Mutating a minibinder against a Myxococcales SgcJ/EcaC family oxidoreductase

The starting design, a helical minibinder of 93 residues, lay against an SgcJ/EcaC family oxidoreductase from a Myxococcales bacterium. Structures and binding effects alike came from computed models of the complex, and none was measured.

Target sequence: MGDPGHDLAALVRRFNDAFNRVDLDAVIDLFAVDAIYVTLEGRVRRGRAAIRRELAPQFRGVFGRLTFEELDLAVDPTRGRVTLRWRCHHDLTAAAAGVGDELRRRAWRALYGRGAVWEGIDLLHLEGGMVVEKHTFTKALLPRARRARG

Starting design: MKREEVFAKLVKFYFDKLFKAIEESNLDDERKEEYIKIVKNMYKLFIKLIDEFKSLEELKVVVEDVYSMILFAIYYDSGDYINAYKAAEKFLR

The two are predicted to dock like this:
């Protein structure tokens, strides 16, 4: 009950579960009000509104249906840091809303087939039961066309 | 010129650039044929749905995103990582 490392791991797993449920409101609620998100491209988004705008295409189906499989979880309770190593599975058969998002999804599907896989890590800074910083790193900028990660 | 013709001209402009990029790449013939098929099918899809766009600006944003996504894939698959990064810069930023 009072194990800080267990509490931090549980928080990150709830955060990851919210992504996997495609529940953007739940994801945003777990961010601190003034949180920052540094994207895989190095763009910095500050505050819940900016973070919501950055994440919204993913939750609208532009990249298909995403599932983030936990590969590893490293906890530093003294610093309130968690590193989550993940494998993202894209189901590119799931339709997106709107013509623009659907055309983007169809391009992704044409390049990567019915599904794509890529790996990355998130370094998460946690305070007061909330995500105050999320730094995303990936093995590649984009999934390779027709690539299956072995 | 009719609205749909202006829109189609914009789409053709970007897709012609994709065909040229495939032709000029160091990909083998089988890979080139795969990308040609992708580009042809996406071009047909844009033309089929062109009336769904409310403005040239809306269309431009989407076609540029798709152009950058496919251009990145061509360069990355061919091992031209410098040009792949340049193509991804607009799409990913």
């Amino acid at each position: 009950m009072g194990d800080p490392g267990h509490d931090l791991a549980a928080l990150v797993r709830r955060f990851n579960d919210a992504f996997n449920r495609v529940d953007l409101d739940a994801v945003i609620d777990l961010f601190a009000v003034d949180a920052i998100y540094v994207t895989l491209e190095g763009r910095v988004r500050r505050g819940r509104a900016a973070i919501r705008r950055e994440l919204a295409p993913q939750f609208r189906g532009v990249f298909g249906r995403l599932t983030f499989e936990e590969l590893d979880l490293a906890v530093d309770p003294t610093r309130g840091r968690v590193t989550l190593r993940w494998r993202c599975h894209h189901d590119l058969t799931a339709a997106a809303a709107g013509v623009g998002d659907e055309l983007r999804r169809r391009a992704w599907r044409a390049l990567y087939g019915r599904g794509a896989v890529w790996e990355g890590i998130d370094l998460l800074h946690l305070e007061g039961g909330m995500v105050v910083e999320k730094h995303t790193f990936t093995k590649a900028l984009l999934p390779r066309a027709r690539r299956a990660r072995g | 010129m009719k609205r749909e013709e202006v829109f189609a001209k914009l789409v053709k402009f970007y897709f012609d650039k994709l065909f040229k990029a495939i032709e000029e790449s160091n990909l083998d013939d089988e890979r080139k044929e795969e990308y040609i098929k992708i580009v042809k099918n996406m071009y047909k899809l844009f033309i089929k749905l062109i009336d769904e766009f409310k403005s040239l600006e809306e269309l431009k944003v989407v076609v540029e995103d798709v152009y950058s996504m496919i251009l990145f894939a061509i360069y990355y698959d061919s091992g031209d990582y410098i040009n792949a990064y340049k193509a991804a810069e607009k799409f990913l930023r």

The binder's second and third helices covered the target helix running from V99 to Y112, mostly with hydrophobic side chains, while binder D65 formed a salt bridge with target R104. The binder's fourth helix and tail reached target E41, R43, L141 and L142. Each round mutated the working design, the best binder up to that point.

Round 1 introduced Y35W/L45K. Y35 had grazed target L111, and L45 had rested on target L103 and R106. The predicted outcome was a strongly destabilized complex. W35 made no lasting contact, and K45 placed a positive charge beside target R106. Repulsion may have contributed, as may the loss of packing on target A107, A110 and L111.

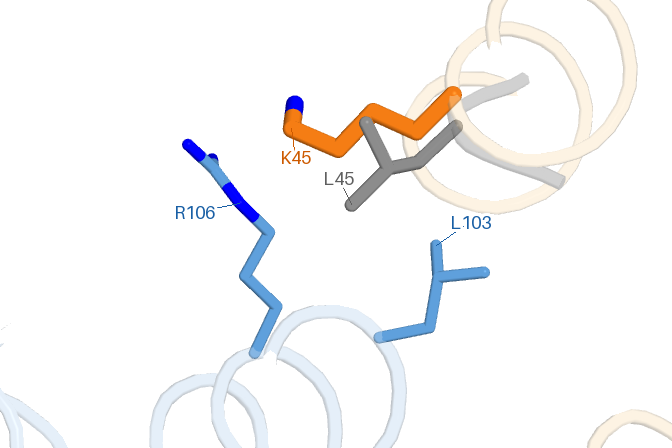
L45K beside target L103 and R106, with the old side chain gray, the new one orange and target residues blue. Here and below, any dashes link polar atoms that lie close in one sampled model; a bond that most other predictions lack is treated as absent in the text.

Round 2 combined L45I/F46Y/F53R/V66F. The first three positions had all touched target L103, and V66 had sat against target R104 and A107. The binder bearing these mutations was predicted to engage the target far less tightly than the working design. No reliable pose emerged, so the cause could not be traced.

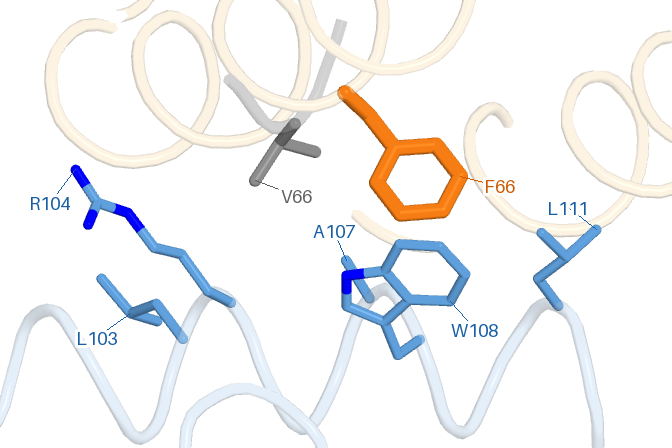
V66F with target L103, R104, A107, W108 and L111.

Round 3, F53P/V66A, replaced the ring lying on target V99 and L103 and the valine against target R104 and A107. According to the structural model, binding decreased sharply. The binder again lacked a credible placement. Both mutations removed hydrophobic surface, and proline may also have constrained the loop.

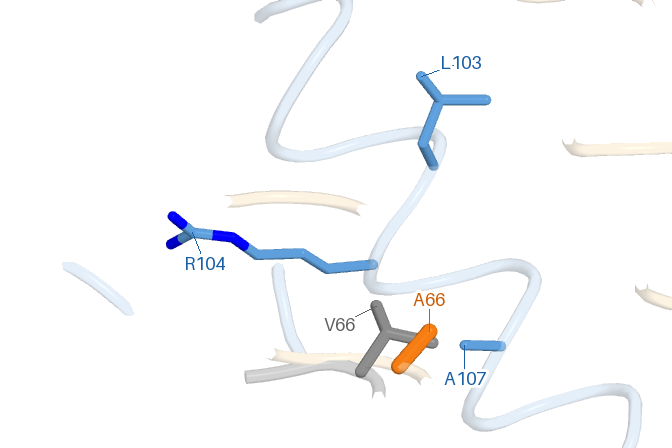
V66A with target L103, R104 and A107.

Round 4 tested E52R/D77E. E52 had leaned on target V99, whereas D77 had no stable contact. Relative to the working design, predicted binding was about the same, and the pair was not retained. R52 still touched target V99, suggesting that charge mattered little there, and E77 stayed free of the target.

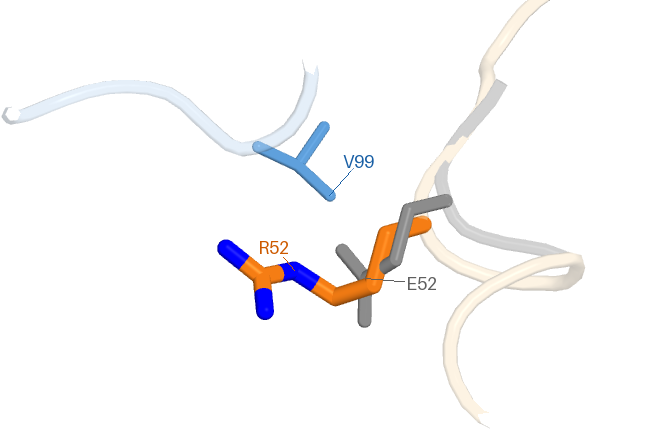
E52R beside target V99.

Round 5 made F53I/I70E/L92F/R93H. F53 had covered target V99 and L103, and I70 had touched target L111. In the tail, L92 had met target E41, L141 and L142, and both L92 and R93 had made backbone hydrogen bonds to target R43. When the set was modeled, the complex was destabilized. F92 kept the two leucines, but the other new residues made only glancing contacts and both hydrogen bonds disappeared. The loss was probably spread over several sites.

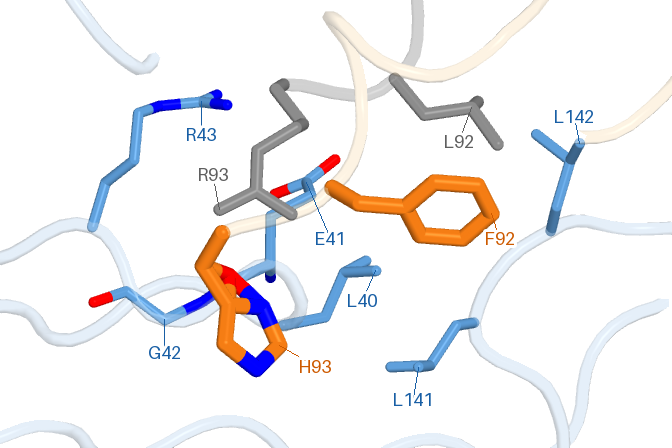
L92F/R93H near target E41, R43, L141 and L142, with the old binder superposed on the new pose.

Round 6 brought in I38A/V66Y/F72I/L92F, at positions that had touched target A110, R104/A107, L142 and E41/R43/L141/L142, respectively. The computed result was a much less stable complex. No dependable pose was found, as with the earlier V66 replacements, hinting that valine fitted its site closely, although it was never mutated alone.

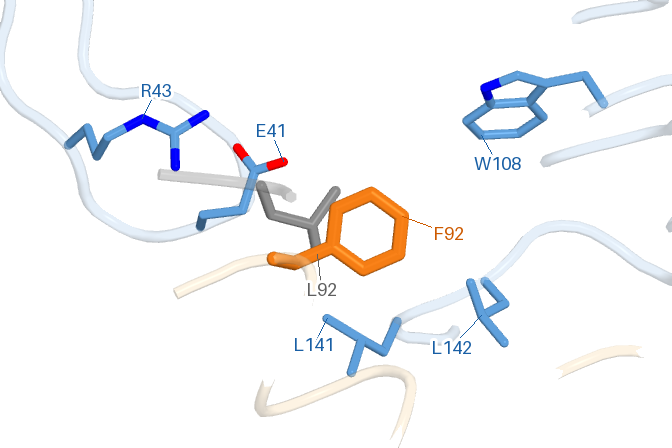
L92F with target E41, R43, W108, L141 and L142.

Round 7, D65N/F91T, altered the salt-bridge partner of target R104 and a ring resting on target W108 and L142. This binder was expected to hold the target about as tightly as the working design, which stayed in place. N65 lay against target R104 without the charge pairing, and T91 only brushed target R43. Neither original interaction seemed essential.

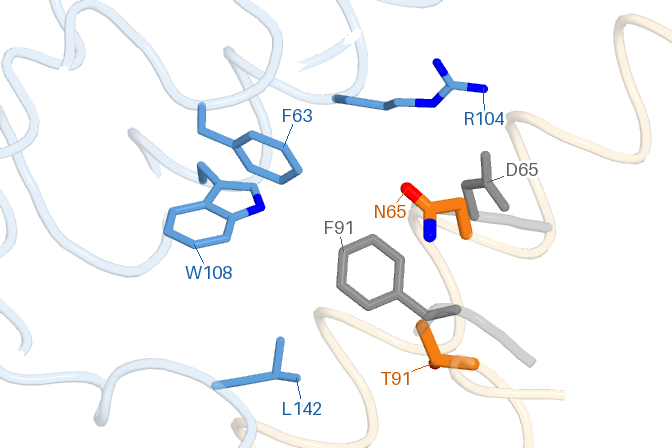
F91T/D65N with target F63, R104, W108 and L142.

Round 8 tested M69D/Y76Q. M69 had lain against target R104 and W108, and Y76 against target R144. In the model, the pair increased binding, and it was carried into the working design. D69 formed a salt bridge with target R104 and a hydrogen bond to target W108, while Q76 lightly touched target L141, L142 and R144. A carboxylate suits both arginine and the indole NH of tryptophan, making D69 the likelier, though unproven, source of the gain.

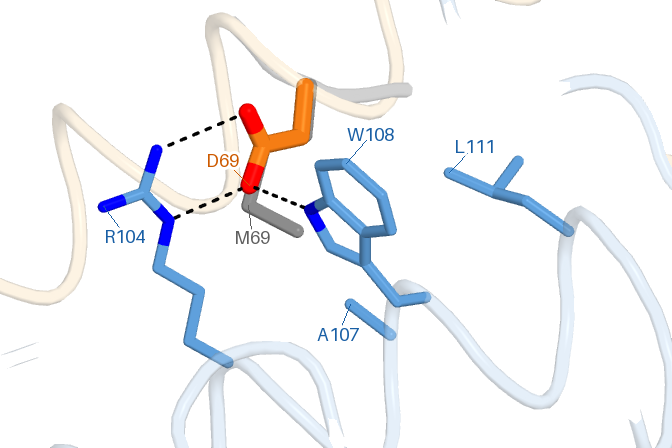
M69D with target R104, A107, W108 and L111.

Round 9 paired D77E/F91Y, at two positions without persistent contacts in the updated working design. Predicted binding remained essentially unchanged, and neither was kept. E77 still reached nothing, but Y91 touched target E41 and R43 and made hydrogen bonds with target R43 and R104. These added contacts did not explain the flat result.

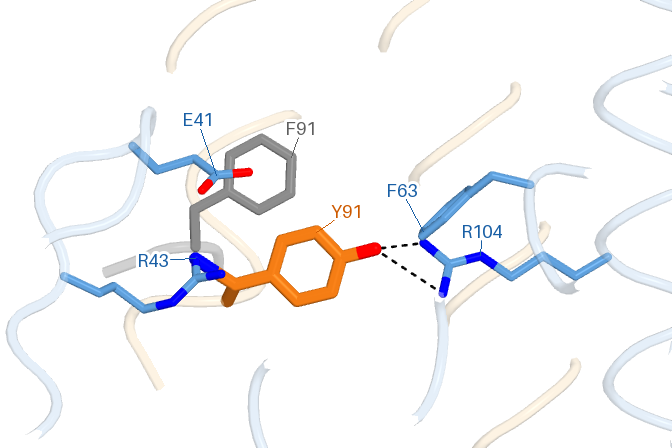
F91Y near target E41, R43, F63 and R104, with the old binder superposed on the new pose.

Round 10 introduced L45F/F72H. L45 had contacted target L103 and R106, and F72 target L142. Once these were modeled, the complex was greatly destabilized. The pose shifted, F45 lay on target R106, A107 and A110, and H72 lost its hold on the target. The bulkier residue at 45 may have displaced the helix, while the more polar histidine probably suited a leucine surface poorly.

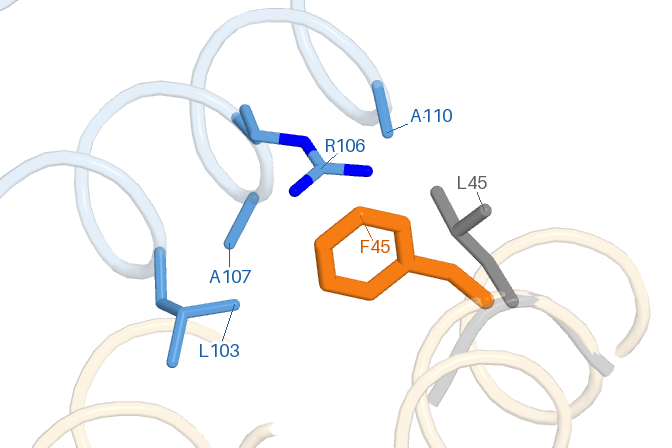
L45F near target L103, R106, A107 and A110, with the old binder superposed on the new pose.

Round 11 combined M42Y/F46L/L49V/I70V. M42 had spanned target L103, R106 and A107, F46 and L49 had shared target L103, L49 had also reached target V99, and I70 had skimmed target L111. The predicted effect was a large loss of stability. Y42 hydrogen-bonded to the backbone of target L103 but left target R106, L46 scarcely reached target L103, and V49 lost target V99. Thinner packing here plausibly outweighed the new bond and the closer contact of V70 with target L111.

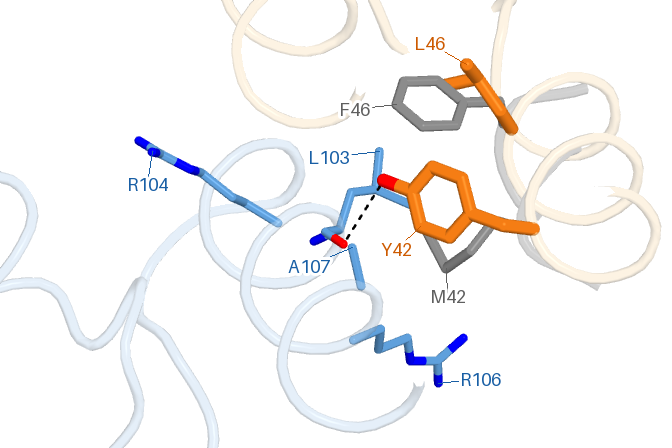
M42Y/F46L with target L103, R104, R106 and A107.

Round 12 made M42W/D65Y/D69W/Y81W. M42 had touched target L103, R106 and A107, both aspartates had paired with target R104, D69 had also bonded to target W108, and Y81 had no regular partner. The resulting binder was predicted to bind far less tightly. W42 kept the methionine's partners, Y65 and W69 met target W108, and W81 reached target R144. However, the pose moved and both salt bridges vanished, so added bulk apparently could not replace the charge pairing.

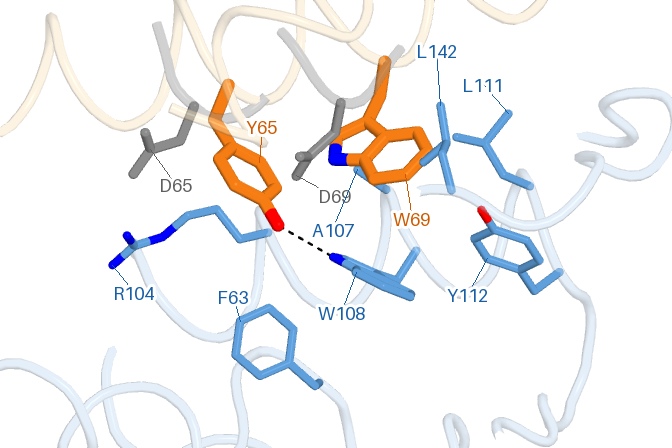
D69W/D65Y with target R104, A107, W108, L111 and Y112.

Round 13 tested E52M/D65N/I70V/L92M. E52 had touched target V99 and D65 had paired with target R104, while I70 and L92 had just grazed target L111 and E41, respectively. The model indicated that binding was largely unaffected, and the set was dropped. Each replacement kept its neighbor, M92 more closely. N65 gave up the salt bridge, again suggesting that this one was dispensable.

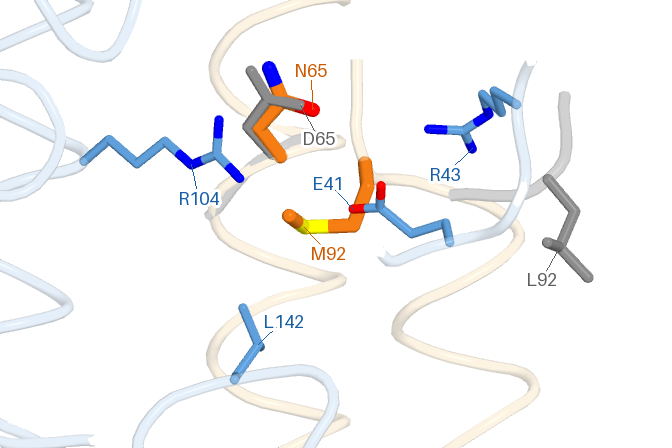
L92M/D65N near target E41, R43, R104 and L142, with the old binder superposed on the new pose.

Round 14 introduced L49F/F53L/D65E/V66K. L49 and F53 had rested on target L103, L49 also on target V99, and D65 and V66 had both met target R104. Against the working design, computed binding deteriorated severely. No trustworthy pose remained. Lysine next to target R104 was a plausible liability, but the accompanying mutations prevented attribution.

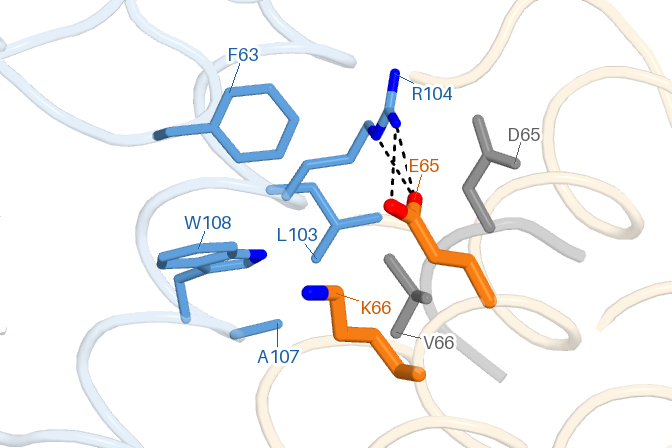
V66K/D65E with target L103, R104, A107 and W108.

Round 15 made E34F/I38V/F72L/E89D. In the working design, E34 had formed a salt bridge with target R147, I38 had touched target A110 and L111, F72 had touched target L142, and E89 had no lasting contact. Modeling the set stabilized the complex, and all four mutations were adopted. F34 covered target L111, V38 kept target A110, and D89 remained free. L72 reached both target L141 and L142, and Q76 now hydrogen-bonded to their backbone. A better fit along this loop and hydrophobic cover of target L111 may both have helped.

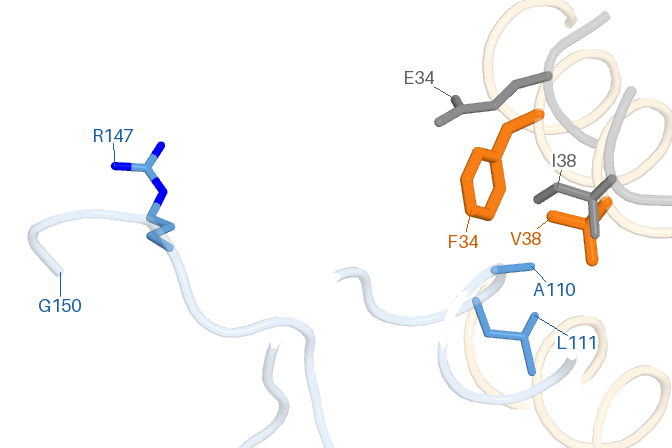
I38V/E34F with target A110, L111, R147 and G150.

Round 16 combined V62A/D65V/I70V/F91V. V62 had sat on target G100 and L103, D65 had paired with target R104, I70 had brushed target L111, and F91 had no steady partner. The predicted outcome was little change in stability, so the working design stood. V65 still lay against target R104, and the other three made only faint contacts. These positions appeared tolerant of small nonpolar side chains.

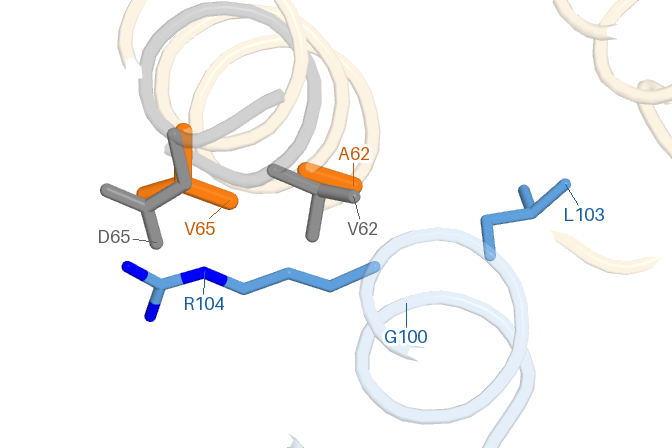
V62A/D65V with target G100, L103 and R104.

Round 17 tested V62L/D65I/L72Y/Q76L. V62 had contacted target G100 and L103, D65 target R104, and L72 and Q76 the target's L141–L142 segment. This binder was modeled as engaging the target less tightly than the working design. L62, I65 and Y72 kept their neighbors, and Y72 bonded to the backbone of target L142, but L76 lost contact. Removing the glutamine's hydrogen bonds probably contributed, along with lost packing on target V99 and A107.

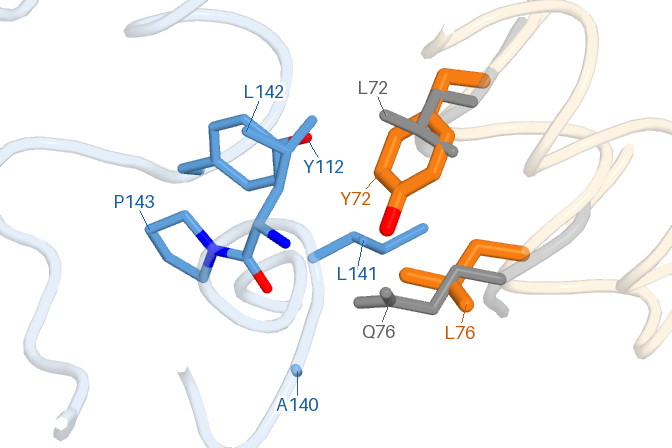
L72Y/Q76L with target Y112, A140, L141, L142 and P143.

The best design overall was that of round 15, carrying E34F/I38V/M69D/F72L/Y76Q/E89D. Its interface was predicted with confidence, and its computed binding exceeded that of the start.

Final design: MKREEVFAKLVKFYFDKLFKAIEESNLDDERKEFYIKVVKNMYKLFIKLIDEFKSLEELKVVVEDVYSDILLAIYQDSGDYINAYKAADKFLR

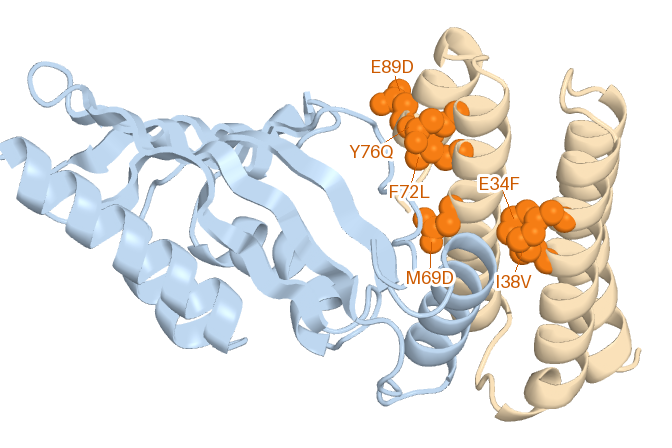
The final complex, with the target pale blue, the binder pale orange and side chains differing from the start as orange spheres.

The predictions favored a closely fitted hydrophobic face against the target helix. Binder M42, L45, F46, L49 and F53 surrounded target L103, V66 met target R104 and A107, and F34, Y35, V38 and A73 covered target A110 and L111. They also favored polar groups at two sites: aspartate at binder position 69, facing target R104 and W108, and glutamine at 76, bonding to the backbone of target L141 and L142 while leucine at 72 covered their side chains. Binder positions 52, 65, 77 and 91 were more permissive. Since mutations always came in groups, single-site preferences remained inferences, but the models argued against replacing V66 or L45, putting large aromatics at 42 or 69, thinning the packing on target L103, and placing positive charge beside target R104 or R106.